Binder variants against a DCN1-like protein

Target, a DCN1-like protein: MLSFTWLLVRGVLLGDFTSSDSKEKDQRSLDINTAKCMLGLLLGKIWPLFPVFHQFLEQSKYKVINKDQWCNVLEFSRTINLDLSNYDEDGAWPVLLDEFVEWYKDKQMS

Starting binder: PPGLSRRERRRAELLARASPADRRLYRLMERAFDIGVKIQRQAKRTGRPGNAPSITIEAFKEMIKAQ

Structure prediction before any mutation:
Amino acid sequence: MLSFTWLLVRGVLLGDFTSSDSKEKDQRSLDINTAKCMLGLLLGKIWPLFPVFHQFLEQSKYKVINKDQWCNVLEFSRTINLDLSNYDEDGAWPVLLDEFVEWYKDKQMS
Amino acid sequence: PPGLSRRERRRAELLARASPADRRLYRLMERAFDIGVKIQRQAKRTGRPGNAPSITIEAFKEMIKAQ
Repeated sequence: MLSFTWLLVRGVLLGDFTSSDSKEKDQRSLDINTAKCMLGLLLGKIWPLFPVFHQFLEQSKYKVINKDQWCNVLEFSRTINLDLSNYDEDGAWPVLLDEFVEWYKDKQMS
Repeated sequence: PPGLSRRERRRAELLARASPADRRLYRLMERAFDIGVKIQRQAKRTGRPGNAPSITIEAFKEMIKAQ
């Protein structure tokens, strides 16, 4: 008997599910808990700040992560120094990352 | 190049400097989001008693193992 998880994987890989009702931002976003875990699986071993970013998400107002935020977290993880020294507040980063940077700087001061 | 937004310049620089391994990561990251959304939607439709995020995460882990 196939597990529920395996049935979902098989269905997605075979293209059995449609995205015809995905018209809104909420339909094209990951629940925050899913996003946190997936980011950990993908970036957790290569981005030393990931545990701190995960903590930020835990206490944040965000309930979902959209694709724009997701892609910018990847860019952030690969281009921004661990001490945030090259972060540009006017660099067209999503507000989520501006908030993370401000939160982290405030945390460092306490 | 002149005329690019700051965001477009960041992305262009990222891609221009990317190793083959980095390019695989970037492609995997985009696919992971799209696949995750599809799995999440199906998990919510089935009404499983468990947490839909937990179900989605387990399905995603199985897909990574299959890669």

All structures and outcomes here were computed, so they are plausible predictions that no measurement has verified.

1. D22G+D34E+P53I gave a binder likely on par with the parent sequence, meaning the best design so far. Binder Gly22 gave up the salt bridge to target Arg78, and Glu34 only grazed target Lys67, which Asp34 had paired with. Ile53 settled against target Thr34, possibly offsetting those losses. The edits were dropped.

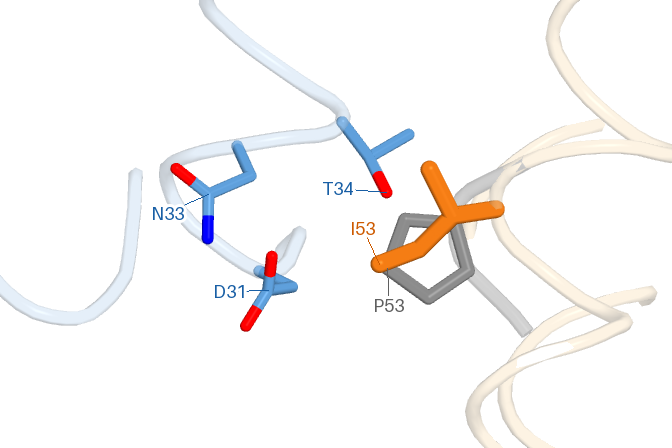
P53I near target Asp31, Asn33 and Thr34, with the old side chain gray, the new one orange and target residues blue. Only one of the repeated predictions is pictured each time, with dashes for its possible hydrogen bonds; a bond that most other predictions lack is treated as absent in the text.

2. Within the binder, F33L+R48K did not alter predicted affinity and was not kept. In helix 2, Phe33 had lain against target Arg28, Ser29, Leu30, Asn66, Lys67 and Trp70. Leucine still reached Leu30, Lys67 and Trp70, perhaps the essential part of that patch. In the binder's loop, Lys48 lost arginine's contact with target Phe4.

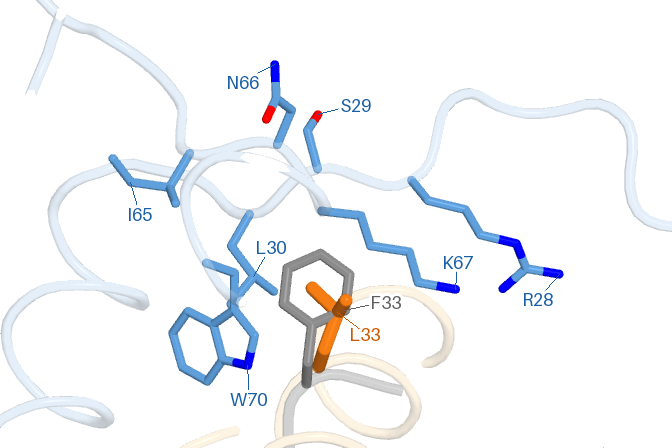
F33L beside target Leu30, Lys67 and Trp70.

3. F33N left the binder's predicted hold looser than that of the parent sequence, and was rejected. Of phenylalanine's target partners, asparagine retained only Trp70. A small polar amide is presumably a poor cover for the greasy surface of target Leu30 and the Lys67 stalk, which leucine had still reached.

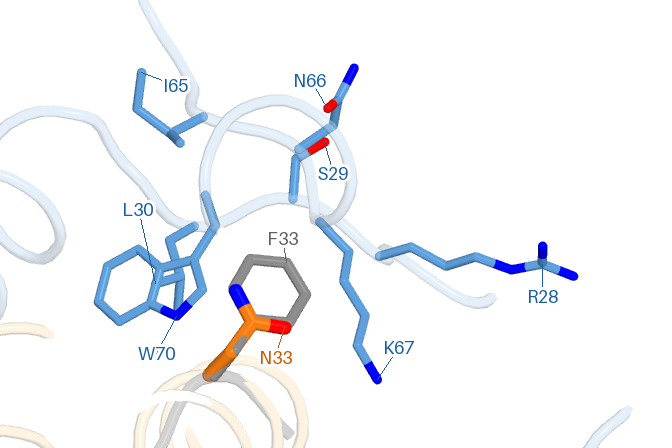
F33N beside target Leu30, Lys67 and Trp70.

4. F33L+V37I likely bound about as well as the parent sequence, which stayed. Binder Leu33 again met target Leu30, Lys67 and Trp70. One helical turn along, Ile37 kept valine's contacts with target Arg28 and Ser29 but not Leu30, so the extra carbon brought no evident benefit.

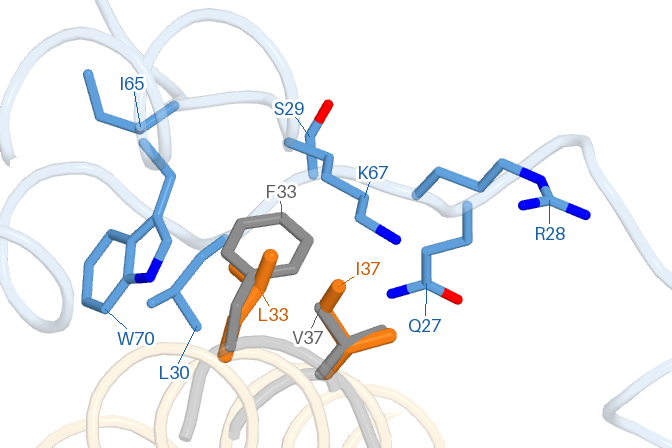
F33L+V37I with target Arg28, Ser29, Leu30 and Trp70.

5. The I64F edit in binder helix 3 made no real difference to computed affinity and was set aside. Isoleucine had rested on target Leu41, whereas phenylalanine rested on Leu42, apparently an even trade between hydrophobic contacts.

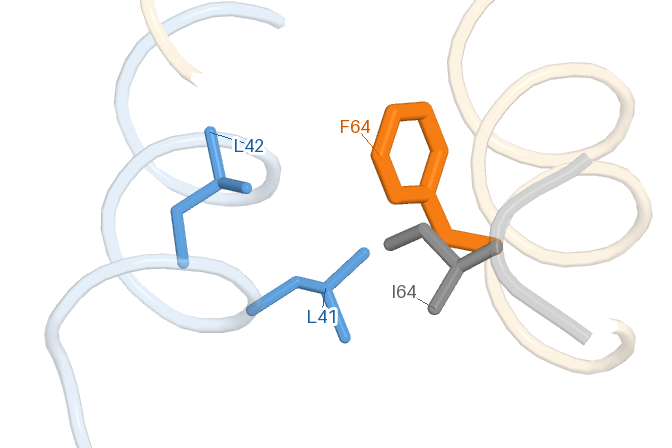
I64F next to target Leu41 and Leu42.

6. R10A+F33V left the predicted hold far looser and was rejected. The binder could not be placed reliably, so its new contacts were unknown. In helix 1, Arg10 had formed a salt bridge with target Glu75, hydrogen-bonded to Asn72 and the Gly91 backbone, and leaned on Trp93. Alanine cannot supply that network, but the Phe33 ring went too, so neither edit could take sole blame.

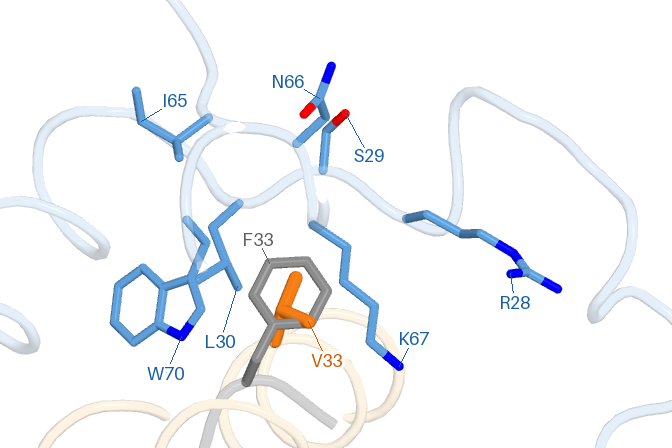
F33V with target Leu30, Lys67 and Trp70.

7. R7A came out likely level with the parent sequence and was not adopted. Binder helix 1 lost its salt bridge to target Asp68, and the alanine merely brushed target Ala92. That charge pair seemed dispensable here.

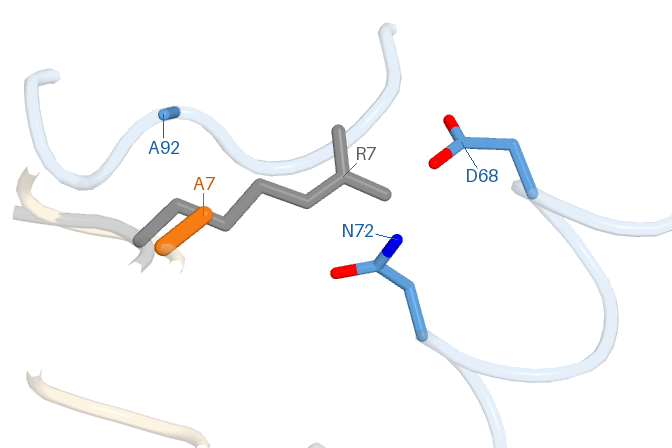
R7A near target Asp68, Asn72 and Ala92.

8. In binder helix 3, A59L+F60E did not change expected affinity and was dropped. Phe60 had covered target Met38, Leu41 and Leu42, a nonpolar patch where glutamate found no lasting contact. Leu59 picked up target Met38 and the binder shifted position, either of which may have compensated.

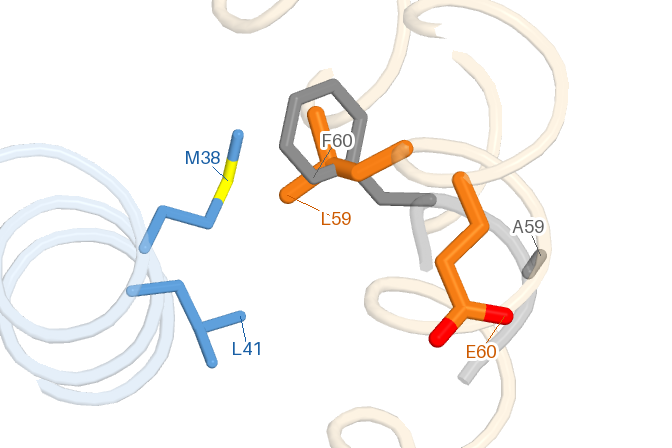
A59L+F60E by target Met38 and Leu41, with the old binder overlaid on the new pose.

9. M63E left the modelled hold as it was, so the parent sequence stood. Binder Met63 had touched target Val9, while glutamate only skimmed target Phe4 and Leu8. This helix 3 contact probably contributed little.

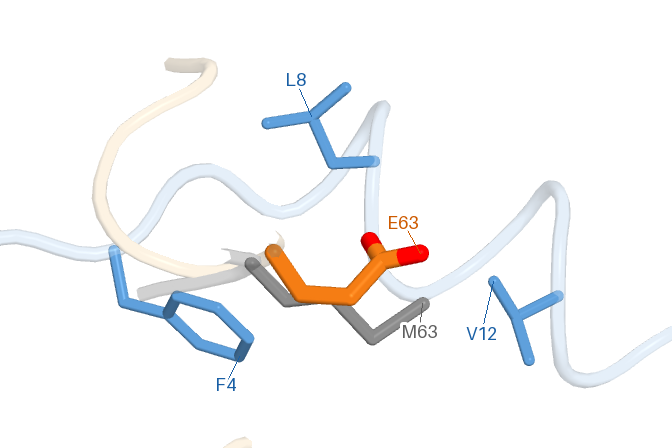
M63E near target Phe4, Leu8 and Val12, with the old binder overlaid on the new pose.

10. K38F was predicted to match the parent sequence and went no further. This binder helix 2 position exchanged target Val12 for Phe17. Aromatic rings pair well, but here one contact replaced another, and the salt bridge from binder Lys44 to target Asp31 also disappeared.

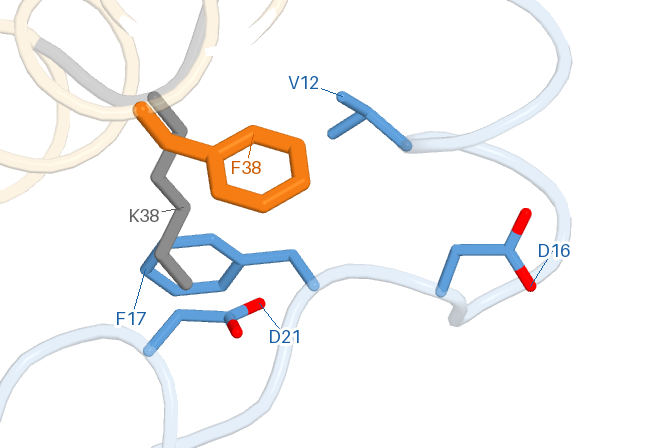
K38F among target Val12, Asp16, Phe17 and Asp21.

11. F33V+I64V decreased the binder's predicted affinity and was rejected. Val33 reached target Leu30, Lys67 and Trp70, as the tolerated leucine had, while Val64 lost target Leu41. The shorter side chains may have fitted less snugly, though neither edit was isolated. The drop was milder than with R10A+F33V, suggesting that binder Arg10 mattered.

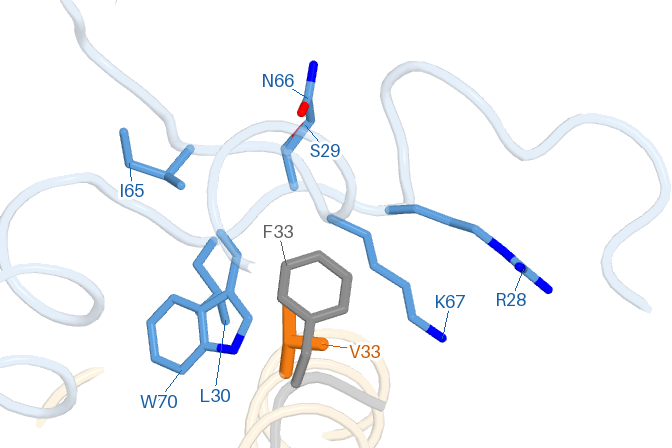
F33V beside target Leu30, Lys67 and Trp70.

12. A43L+I55G left the computed hold unchanged and was not retained. Binder Ala43 and Ile55 had both been only marginally in touch with target Leu8. Leu43 now lay against target Phe4 and Leu8, and Gly55 made no stable contact. Added hydrophobic contact near the target's N-terminus brought no net gain in this pairing.

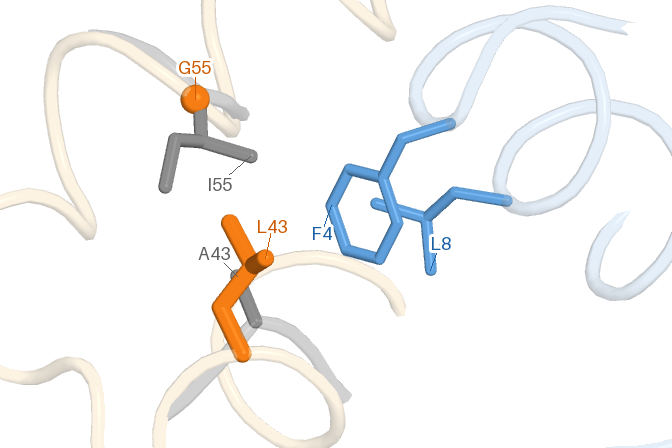
A43L+I55G near target Phe4 and Leu8.

13. R6D+G36L+Q40H was likely on par with the parent sequence and was dropped. Binder Asp6 lost arginine's salt bridge to target Asp88 and hydrogen bond to the Asp90 backbone. His40 lost glutamine's hydrogen bonds to the target backbone at Ser29 and Asp31. Leu36 added nonpolar contact with target Leu30 and Met38, perhaps balancing the polar losses.

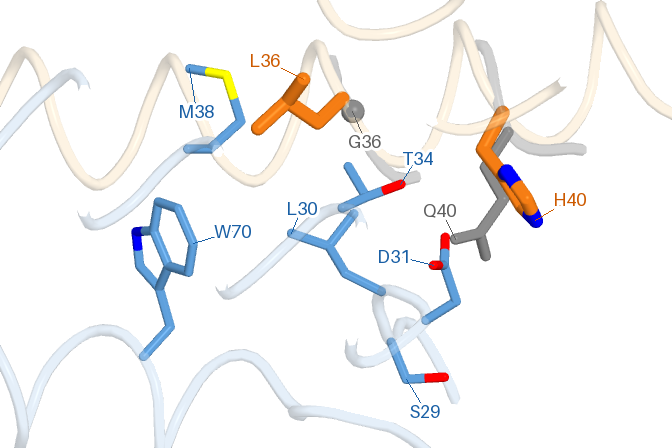
G36L+Q40H with target Ser29, Leu30, Asp31 and Met38.

14. Within the binder, R11T+M29V increased predicted affinity, and this design became the parent sequence. In helix 1, Arg11 had hardly reached target Glu75, whereas threonine sat against it and hydrogen-bonded to it. In helix 2, Val29 kept methionine's contacts with target Leu42, Trp70 and Leu74 but lost Leu43. The compact threonine's bonding was a plausible cause, although the edits were not tested apart.

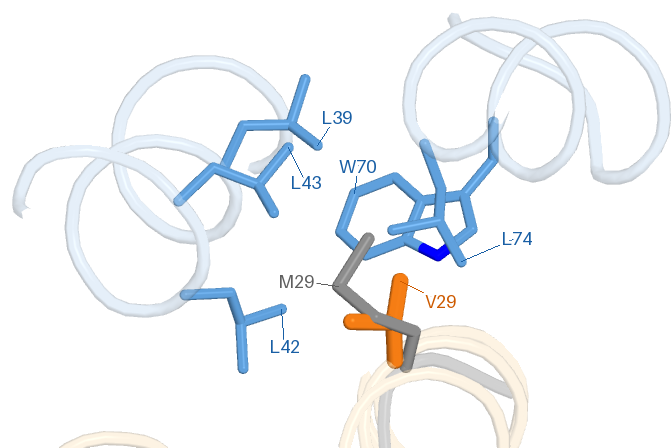
M29V among target Leu42, Leu43, Trp70 and Leu74.

15. F60L left the predicted hold tighter than that of the new parent sequence and was carried forward. Leucine touched target Met38, Leu41 and Leu42 just as phenylalanine had. Nearby, binder Thr56 and Ile57 gained target Met38, and Ile57 also gained Leu41, although some contacts elsewhere lapsed. A smaller side chain that remained hydrophobic may have let helix 3 seat better.

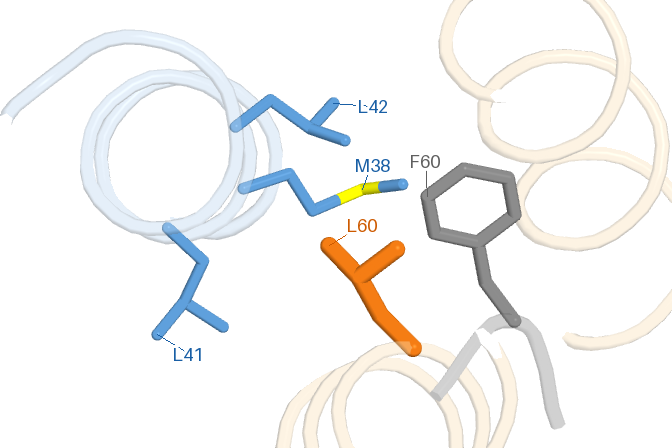
F60L against target Met38, Leu41 and Leu42.

16. R7W+F33W gave a binder likely looser than the parent sequence and was rejected. Trp7 touched the target's Arg10 and Ala92 but lost the salt bridge to Asp68 and a hydrogen bond to the Ala92 backbone. Trp33 added target Arg28 and Ile65, yet the binder moved and its Asp34 lost the salt bridge to target Lys67. Since R7A had been tolerated earlier, bulk at either site seemed a likelier cause than lost charge.

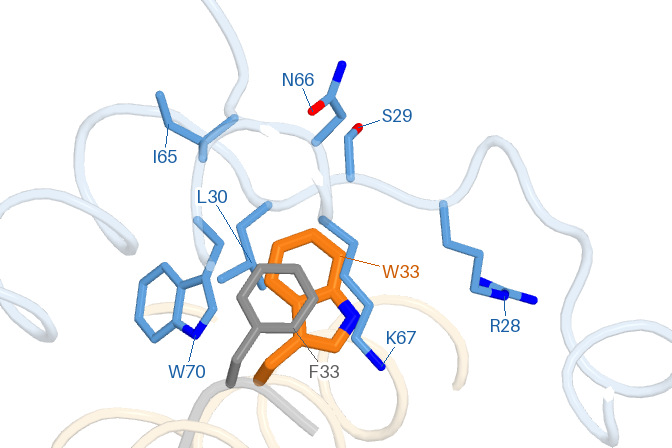
F33W with target Arg28, Leu30, Ile65, Lys67 and Trp70.

17. L14W+V29M+I35A raised the binder's computed affinity and was kept. In helix 1, Leu14 had contacted only target Glu75, while tryptophan's broad ring spanned Leu74, Glu75, Arg78 and Thr79. The restored Met29 had the same partners as valine, and binder position 35 had no persistent target contact before or after. The contacts pointed to Trp14, but no variant isolated it.

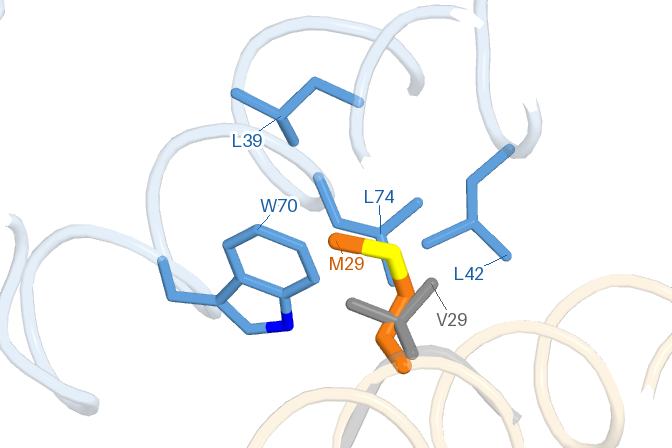
V29M among target Leu42, Trp70 and Leu74, with the old binder overlaid on the new pose.

Design 17 was the best overall, with predicted binding far better than the start. Its net edits were R11T+L14W+I35A+F60L.

Final binder: PPGLSRRERRTAEWLARASPADRRLYRLMERAFDAGVKIQRQAKRTGRPGNAPSITIEALKEMIKAQ

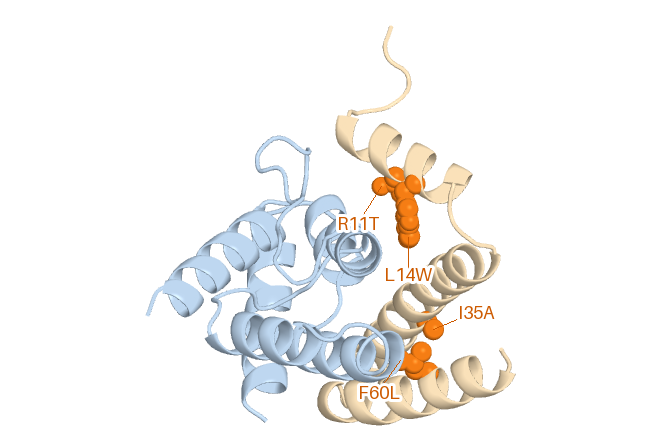
The final complex, with the target pale blue, the binder pale orange and side chains that differ from the start as orange spheres.

On binder helix 1, the predictions favored Arg10 bonding to target Asn72 and Glu75, alongside a small hydrogen-bonding residue at 11 and a broad aromatic at 14, though both of those arrived with other edits. On helix 2, they favored methionine or valine at 29 against target Leu42, Trp70 and Leu74, and phenylalanine or leucine at 33 against target Leu30, Lys67 and Trp70. On helix 3, they preferred leucine to phenylalanine at 60, facing target Met38, Leu41 and Leu42.

The predictions argued against asparagine at binder position 33 and, from combined edits only, against valine at 33 and 64, tryptophan at 7 and 33, and removing Arg10. Edits facing the target's N-terminal stretch made little predicted difference.